# Side-chain choices in a minibinder against RimP

The target is the bacterial ribosome maturation factor RimP.

Target sequence: MDKGKVISLLNNALEENKELFLIELKFLADNKIYVEVDGDNGVPLKECIRISREIEHNLDREEEDFSLEVASPDVANPLKVNRQYIKNINRILNVKLRDNTTVQGELKSVSDNEIELEWKVREPKPIGKGKITVVKKATIQFENILESKVKITF

Starting binder sequence: QTLYDFFLDKGFTKEEVKIVLFDGRPVLKDNKDGSFDITFKASRYFPNHPARTYYFYLDKDDNLYPLN

In silico complex, binder last:
């Protein structure tokens, strides 16, 4: 299998739609090619089809047998790249830190090195009876993140 | 038939279909004759629609056929 040609075909296919980005390209046993692509606004089925055809139609099948799969990430899977965090701004994340604690909050910003989460808690009023809603924030360095997942809510 | 129409026919609202298509996971296996086997995992839970996996066949003329 000419891996360099596959990489070139994939890069060309992704350049045709700047909203799409590569998560992972794998060359697996039995000449299996696995491509995982995400998009800023999701990945339409049409785009998965287009990418698959652009790779498949330009590989020489008579010289080497291969299989090809093109996939988008499951929302339940951990975020793998910075652009996936950006895609999920304003969604609730469950962030597992290296000390195995978890922070849950709304993703407000993403930079190269860190994310900012916000959440609300009910606390006693400073004066008087009852409680108020207080906004809490955390700035979390990527180096301290073990895993981030989008909280699936309805 | 499109994925959009398929999920509408399953009783998803228009808003729910947009979320399913944004969060869903199509996996396309290229059959190398112009057709595809498609697995679509809809991981979001909605009140009347548990998360489940749907299977489709896409023929070379882009006609989509549900298998389950």
């Amino acid at each position: 299998m000419d891996k360099g040609k596959v990489i070139s075909l994939l890069n060309n296919a992704l350049e045709e739609n700047k909203e799409l980005f590569l998560i992972e390209l794998k060359f697996l046993a039995d000449n299996k090619i696995y491509v995982e692509v995400d998009g800023d606004n999701g990945v339409p089925l049409k785009e998965c089809i287009r990418i698959s055809r652009e790779i498949e139609h330009n590989l020489d099948r008579e010289e080497e047998d291969f299989s090809l799969e093109v996939a988008s990430p499951d929302v339940a899977n951990p975020l793998k790249v910075n652009r996936q965090y950006i895609k999920n701004i304003n969604r609730i994340l469950n962030v597992k830190l290296r000390d195995n604690t978890t922070v849950q909050g709304e993703l407000k910003s993403v930079s190269d090195n860190e994310i900012e989460l916000e959440w609300k808690v009910r606390e006693p009023k400073p004066i008087g009876k009852g409680k108020i809603t207080v906004v809490k924030k955390a700035t979390i360095q990527f180096e301290n993140i073990l895993e981030s997942k989008v909280k699936i809510t309805f | 038939q499109t994925l959009y129409d398929f999920f509408l026919d399953k009783g998803f609202t228009k808003e729910e279909v947009k979320i399913v298509l944004f969060d869903g996971r199509p996996v396309l296996k290229d059959n190398k004759d112009g057709s595809f086997d498609i697995t679509f995992k809809a991981s979001r839970y909605f009140p009347n629609h548990p998360a489940r996996t749907y299977y489709f066949y896409l023929d070379k003329d882009d006609n989509l056929y549900p298998l389950n």

All structures here are computed models, and the binding outcomes drawn from them are predictions rather than measurements.

## 1. R44I

Binder Arg44 sits in a loop, where it lies against target Phe154, hydrogen-bonds to the backbone of Thr153 and approaches the like-charged Arg91. The R44I variant is predicted to bind far less strongly than the starting design, which remains the parent sequence, the one on which the next substitution is made.

The variant cannot be placed reliably on the target, so its contacts are unknown. A branched hydrophobic residue may be a poor replacement for arginine's long, polar side chain.

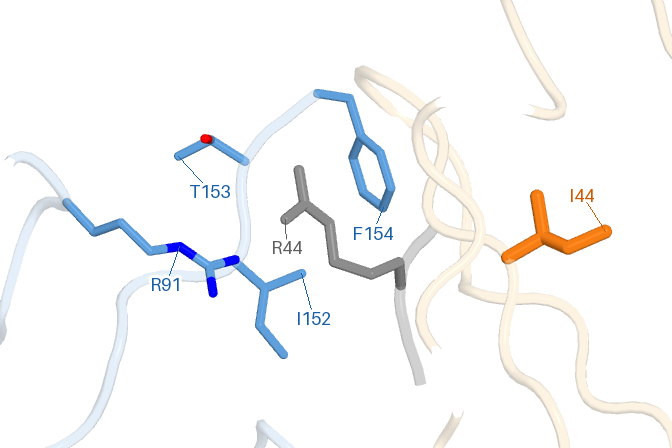
R44I, overlaid on the parent's pose, with the old side chain in gray, the new one in orange and target Arg91, Ile152, Thr153 and Phe154 in blue. Each close-up shows one of several predicted models, with close polar atoms joined by dashes; the text follows the consensus of the predictions, so the two can differ.

## 2. Y45S

In the same binder loop, Tyr45 rests against Phe154, the target's last residue. The Y45S form is predicted to grip the target more tightly, and it becomes the parent sequence.

Ser45 still touches Phe154, while binder Asp30 loses contact with target Glu56. These contacts do not explain the gain, though the loop may settle more easily without a bulky ring.

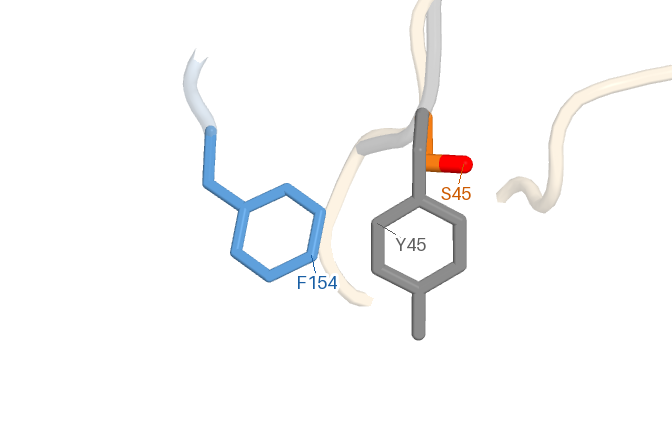
Y45S beside target Phe154.

## 3. F36Y

Phe36, on the binder's second strand, lies against Ile49, Ser52 and Arg53 of a target helix. The prediction for F36Y is a gain in affinity, so the parent sequence is now F36Y/Y45S.

Tyr36 keeps Ser52 and Arg53, leaves Ile49 and forms a hydrogen bond to target Glu56. The added hydroxyl probably helps by reaching a polar partner while the ring stays on the helix. Other contacts shift too, including a new hydrogen bond from binder Asp30 to the backbone of target Leu68.

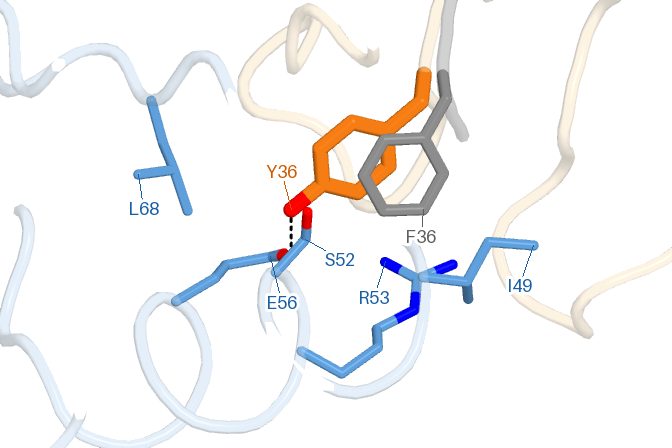
F36Y with target Ile49, Ser52, Arg53, Glu56 and Leu68.

## 4. S45G

The binder is altered by S45G, which removes the small loop side chain touching target Phe154. Its predicted grip stays about as it was, and the parent sequence keeps serine.

Gly45 only grazes target Thr153 and Phe154. Since glycine does as well as serine, the earlier gain probably comes from removing tyrosine, with little owed to the serine hydroxyl.

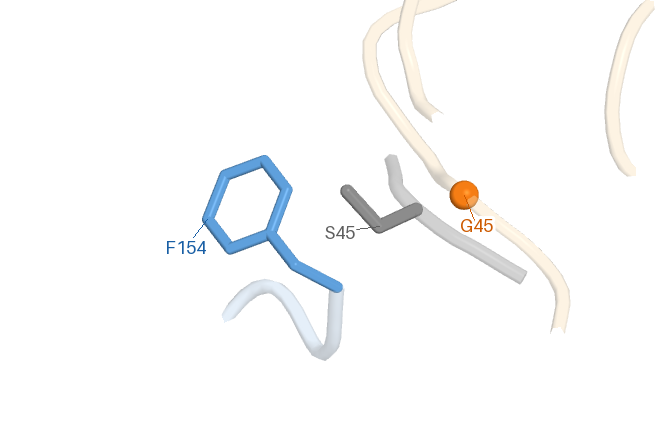
S45G next to target Phe154.

## 5. F22W

Phe22, in the binder's second helix, contacts target Asn41, Lys87 and Arg91. With F22W, modelled binding is looser than that of the parent sequence, and phenylalanine stays.

Trp22 retains only Asn41, and the neighbouring binder Asp23 loses its salt bridge to target Arg91. The larger indole seems unable to sit where the phenyl ring does, disturbing the adjacent charge pair as well.

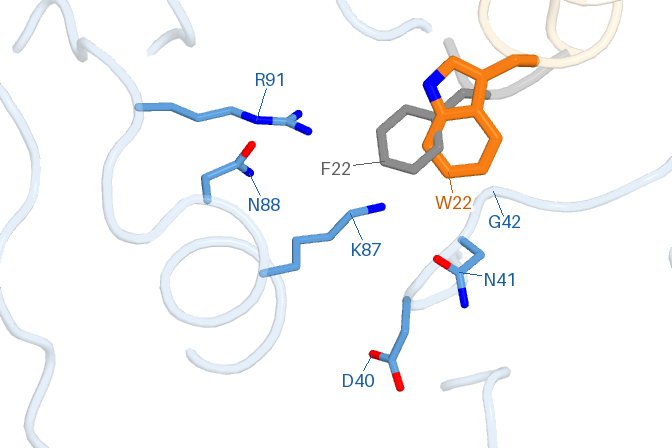
F22W among target residues including Asn41, Lys87 and Arg91.

## 6. D23Q

Binder Asp23, also in the second helix, touches target Val75 and pairs with Arg91. For the D23Q variant, predicted binding is weaker than that of the parent sequence, so the substitution is dropped.

Gln23 finds no lasting partner, and binder Phe22 comes away from target Lys87 and Arg91. A neutral amide cannot replace a salt bridge. Taken with F22W, this suggests that Phe22 and Asp23 hold each other in place on the target.

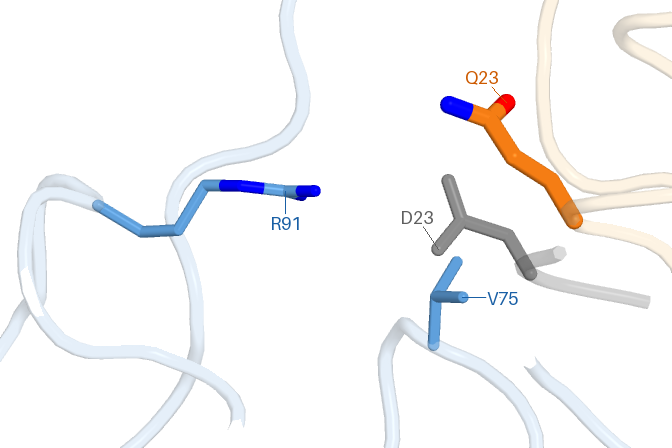
D23Q with target Val75 and Arg91.

## 7. K32P

From a binder loop, Lys32 contacts target Arg61 and Ser67 and forms a salt bridge with Asp65. The K32P variant is expected to bind about as strongly as the parent sequence, which is retained.

Pro32 merely brushes Arg61. Elsewhere, hydrogen bonds appear from binder Arg25 to target Tyr34 and from binder Tyr36 to target Ser52. These may offset the loss, or the salt bridge may be worth little to begin with, as is common for charge pairs exposed to water.

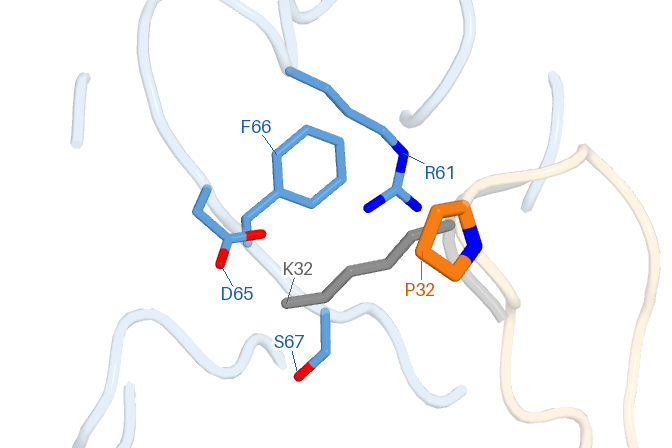
K32P near target Arg61, Asp65, Phe66 and Ser67.

## 8. L3M

Leu3, in the binder's first helix, makes a hydrophobic contact with target Leu45. The L3M form is predicted to hold the target less tightly and is not carried forward.

Met3 still meets Leu45, so the contacts offer no clear explanation. Possibly the more flexible methionine fits less snugly or costs more to fix in place.

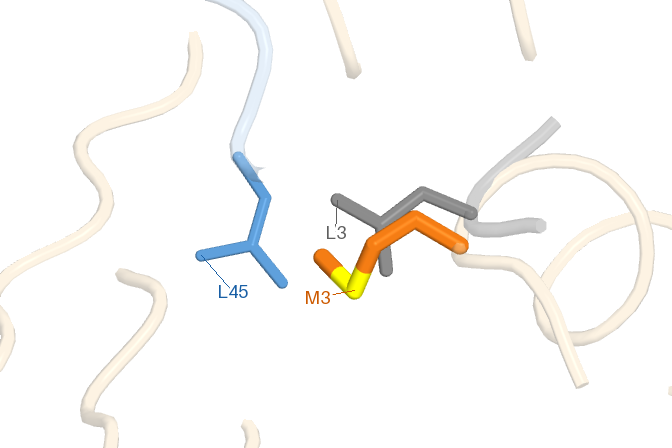
L3M beside target Leu45.

## 9. L3Y

Binder Leu3, again starting from its contact with target Leu45, is now exchanged for an aromatic residue. The computed reading of L3Y is a large loss in affinity, and the parent sequence keeps leucine.

Tyr3 touches Leu45 and hydrogen-bonds to its backbone, but contacts from binder Arg25 and Pro26 to target Ser72 are rearranged. Both replacements at position 3 reach Leu45 and still fare worse, which suggests that leucine's size and shape matter. An added hydrogen bond does not guarantee a gain.

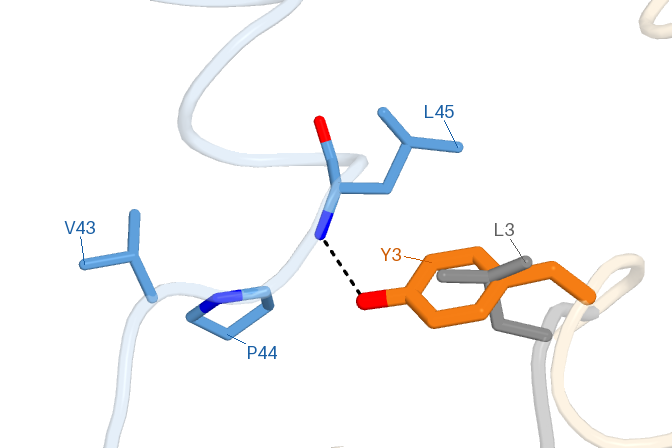
L3Y with target Val43, Pro44 and Leu45.

## 10. R44V

In the current parent sequence, the loop residue Arg44 lies against target Ile152, still close to Arg91. The binder is altered by R44V, and its modelled grip is greatly loosened. Arginine stays.

Val44 makes no persistent contact, the binder shifts on the target, and its Phe22 and Asp23 both lose target Arg91. Valine and isoleucine are both hydrophobic and branched at the beta carbon, and either feature could unsettle this loop. Arginine appears to help position the binder despite the positive charge nearby.

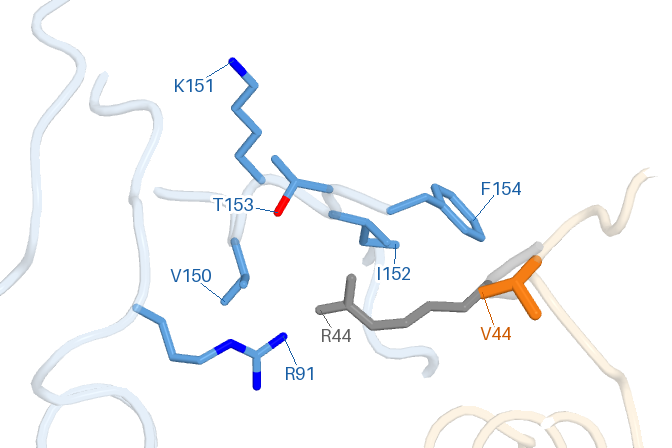
R44V with target Arg91 and the stretch from Val150 to Phe154.

## 11. L21D

Leu21, in the binder's second helix, has only a glancing contact with target Gly42. L21D comes out looser than the parent sequence in predicted binding and is set aside.

Asp21 skims target Val43, Pro44 and Leu45. Binder Phe22 loses target Lys87 and Arg91, and binder Asp23 loses target Val75. A charge beside this nonpolar patch probably disturbs the seating of the helix, so a residue with little direct contact can matter through its neighbours.

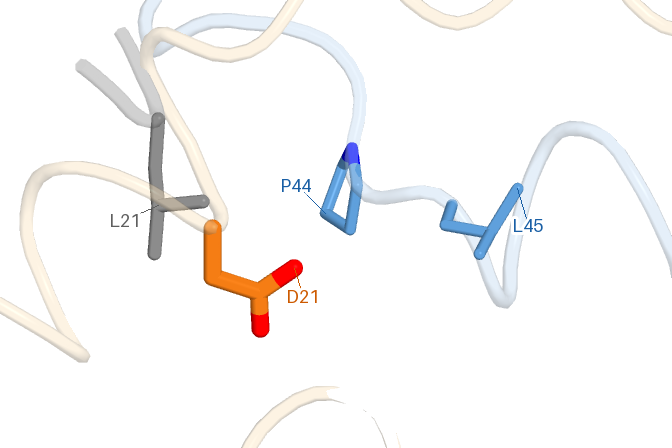
L21D near target Pro44 and Leu45.

## 12. P26L

Pro26, on the binder's first strand, touches target Cys48 and Ser72 and shares a backbone hydrogen bond with Ser72. For the P26L variant, computed binding is stronger than that of the parent sequence, which now becomes P26L/F36Y/Y45S.

Leu26 lies against target Leu45 and Cys48, keeps the backbone pairing and adds a hydrogen bond from its backbone to Ser72. Next door, binder Arg25 engages target Tyr34 and Glu36, although some contacts farther along the binder are lost. Proline restricts the backbone and lacks an amide hydrogen, so its removal may let the strand pair more comfortably with the target's.

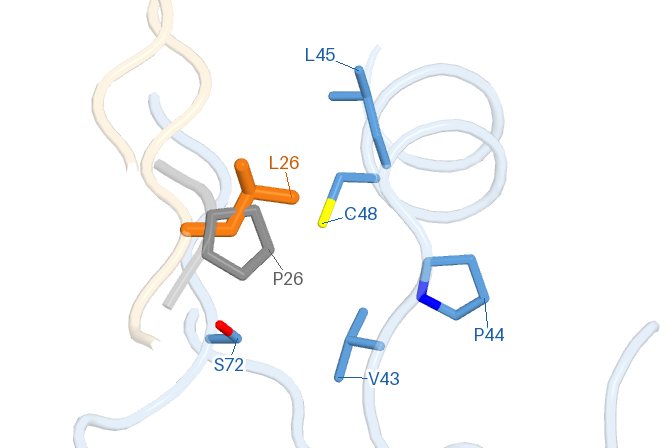
P26L among target residues including Leu45, Cys48 and Ser72.

## 13. L26N

A polar residue of similar size now replaces binder Leu26, which contacts target Leu45 and Cys48 and pairs with Ser72. The L26N variant is predicted to bind about as strongly as the parent sequence, and leucine is kept.

Asn26 preserves those contacts and adds hydrogen bonds to target Ser72 and the backbone of Val43, while binder Arg25 lets go of target Tyr34 and Glu36. The changes may balance, and a hydrophobic side chain does not appear essential here.

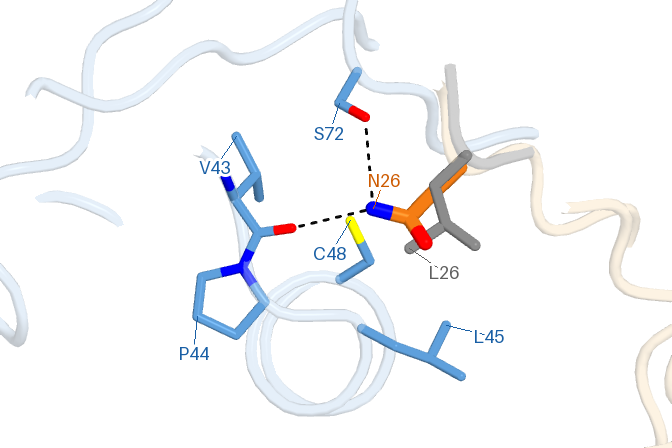
L26N with target Val43, Leu45, Cys48 and Ser72.

## 14. L26V

This substitution shortens binder Leu26, the strand residue lying against target Leu45 and Cys48. In the model, the L26V form grips the target just about as tightly, leaving the parent sequence unchanged.

Val26 no longer reaches Leu45 but keeps Cys48 and the backbone bonds to target Ser72. With leucine, asparagine and valine performing alike, the likeliest source of the gain at this position is the absence of proline.

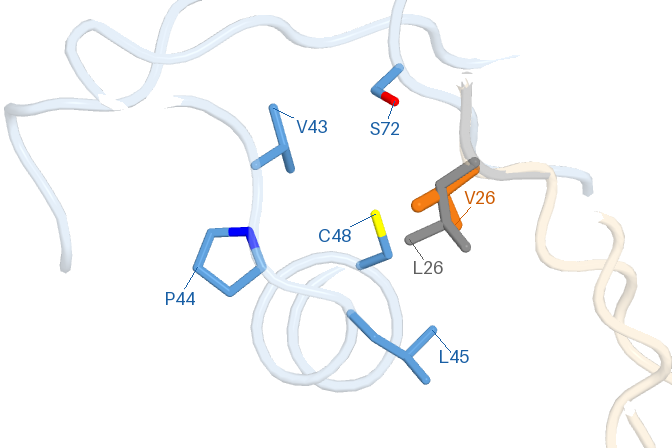
L26V near target Leu45, Cys48 and Ser72.

## 15. L58V

Leu58, on the binder's third strand, rests against target Ile49. The prediction for L58V is no real difference in affinity, and the substitution is not adopted.

Val58 only just reaches target Leu45 and Ile49, while binder Tyr36 picks up contact with Ile49. The ring may compensate for the shorter side chain, or position 58 may contribute little.

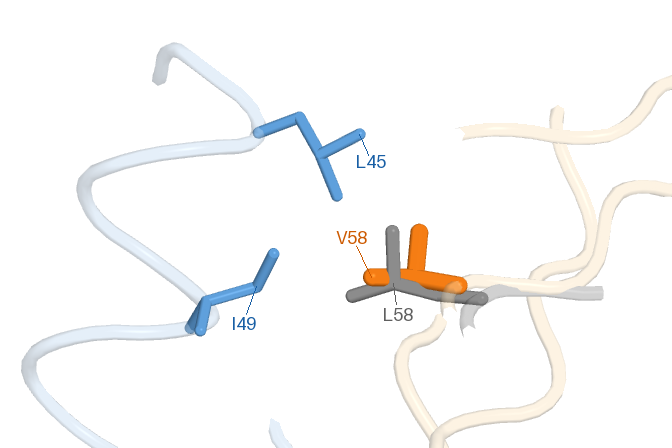
L58V with target Leu45 and Ile49.

## 16. I19V

Ile19, in the binder's second helix, makes slight contact with target Arg91. When the binder is altered by I19V, its expected grip stays much as it was, and the parent sequence stands.

Val19 is similarly marginal to Arg91, and binder Arg44 loses a hydrogen bond to target Thr153. Trimming a carbon at the interface's edge seems harmless, and that hydrogen bond is unlikely to be the main reason Arg44 matters.

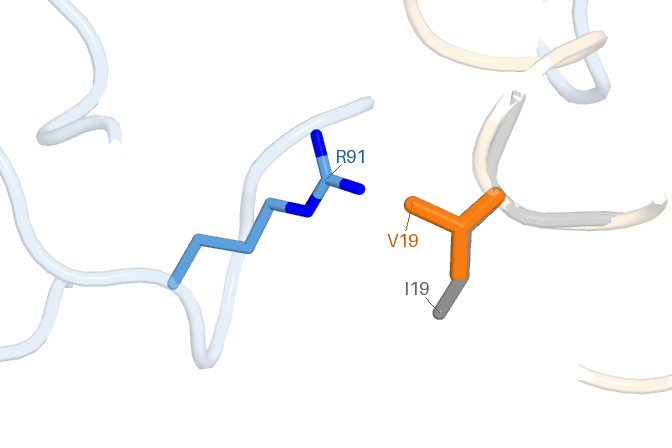
I19V beside target Arg91.

## 17. D30Q

Asp30, on the binder's first strand, pairs with the backbone of target Leu68, forms a salt bridge with Arg61 and sits against the like-charged Glu56. D30Q is essentially indistinguishable from the parent sequence in predicted binding, so aspartate remains.

Gln30 keeps the backbone pairing, still touches Glu56 and hydrogen-bonds to Arg61. Neutralizing the side chain removes a repulsion along with an attraction, and the effects plausibly cancel. Compare D23Q, where the same exchange leaves the residue without a partner.

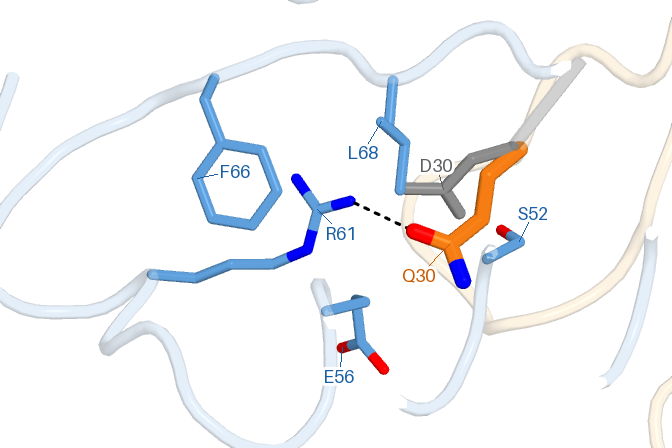
D30Q among target residues including Glu56, Arg61 and Leu68.

## 18. L58M

Binder Leu58, the third-strand neighbour of target Ile49, is replaced by an unbranched side chain. For the L58M variant, modelled binding is on par with that of the parent sequence, which keeps leucine.

Met58 maintains the Ile49 contact, and binder Tyr36 again gains one. This site appears tolerant of different hydrophobic shapes, unlike binder position 3, where the same exchange is unfavorable.

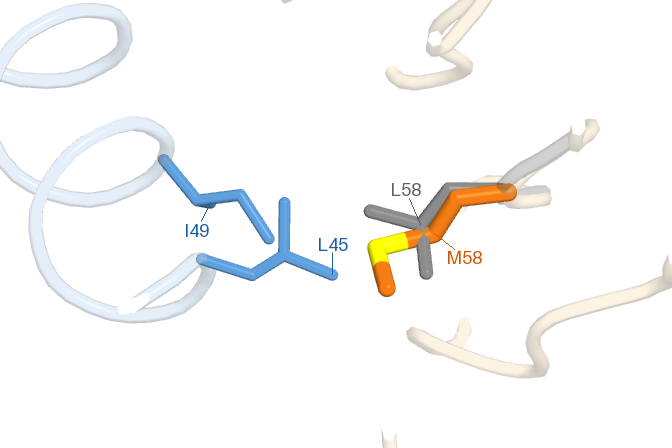
L58M next to target Leu45 and Ile49.

## 19. Y57R

Tyr57, on the binder's third strand, has no consistent contact with the target. The Y57R variant is predicted to bind about as strongly as the parent sequence and is not taken forward.

Arg57 does not engage the target either, which probably explains why so large a chemical change has so little effect.

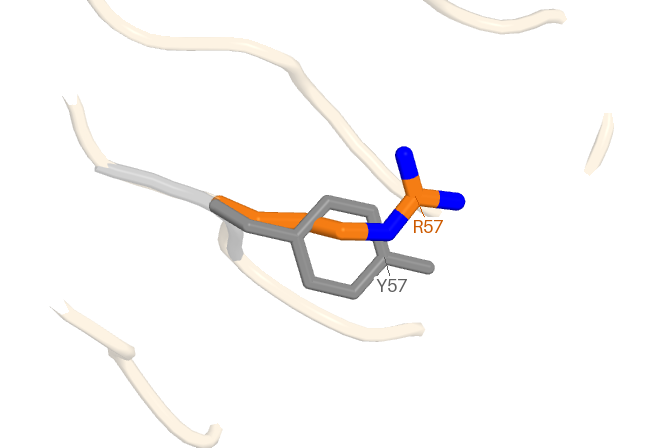
Y57R, with no target residue near enough to be drawn.

## What RimP wants from a binder

The best design is P26L/F36Y/Y45S. Its interface is modelled with confidence, and it is predicted to bind far better than the starting design.

Final binder sequence: QTLYDFFLDKGFTKEEVKIVLFDGRLVLKDNKDGSYDITFKASRSFPNHPARTYYFYLDKDDNLYPLN

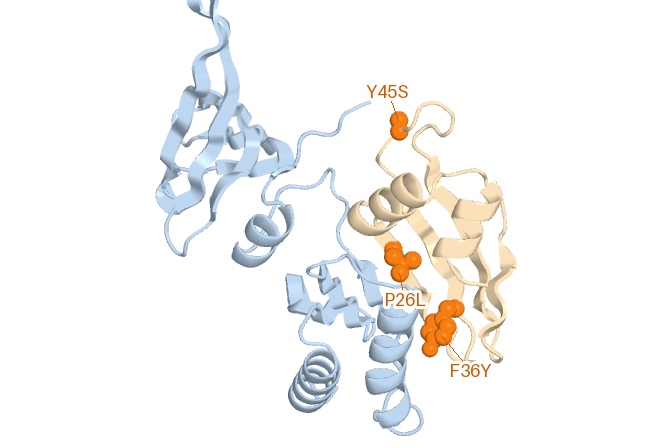
The final complex, with the target in pale blue, the binder in pale orange and the P26L/F36Y/Y45S side chains as orange spheres.

The predictions favor a binder strand whose positions 26, 28 and 30 pair with the backbone of target Ser72, Val70 and Leu68. Position 26 accepts leucine, asparagine or valine, with proline best avoided. Against the nearby target helix, tyrosine is preferred to phenylalanine at binder position 36, probably because it can hydrogen-bond to Glu56. Binder position 3, facing target Leu45, favors leucine over methionine and especially over tyrosine.

Around target Arg91, the predictions favor a phenyl ring at binder position 22 and a negative charge at 23, with leucine kept at 21. Enlarging the ring, replacing the aspartate with glutamine or putting aspartate at 21 each weakens predicted binding. At the target's C-terminus, they favor arginine at binder position 44 and a small residue at 45. Beta-branched hydrophobic residues at 44 are among the most damaging changes.

Binder positions 19, 30, 32, 57 and 58 tolerate the substitutions tried, even where a salt bridge is lost. A contact seen in a model therefore needs testing by substitution before it is counted as important.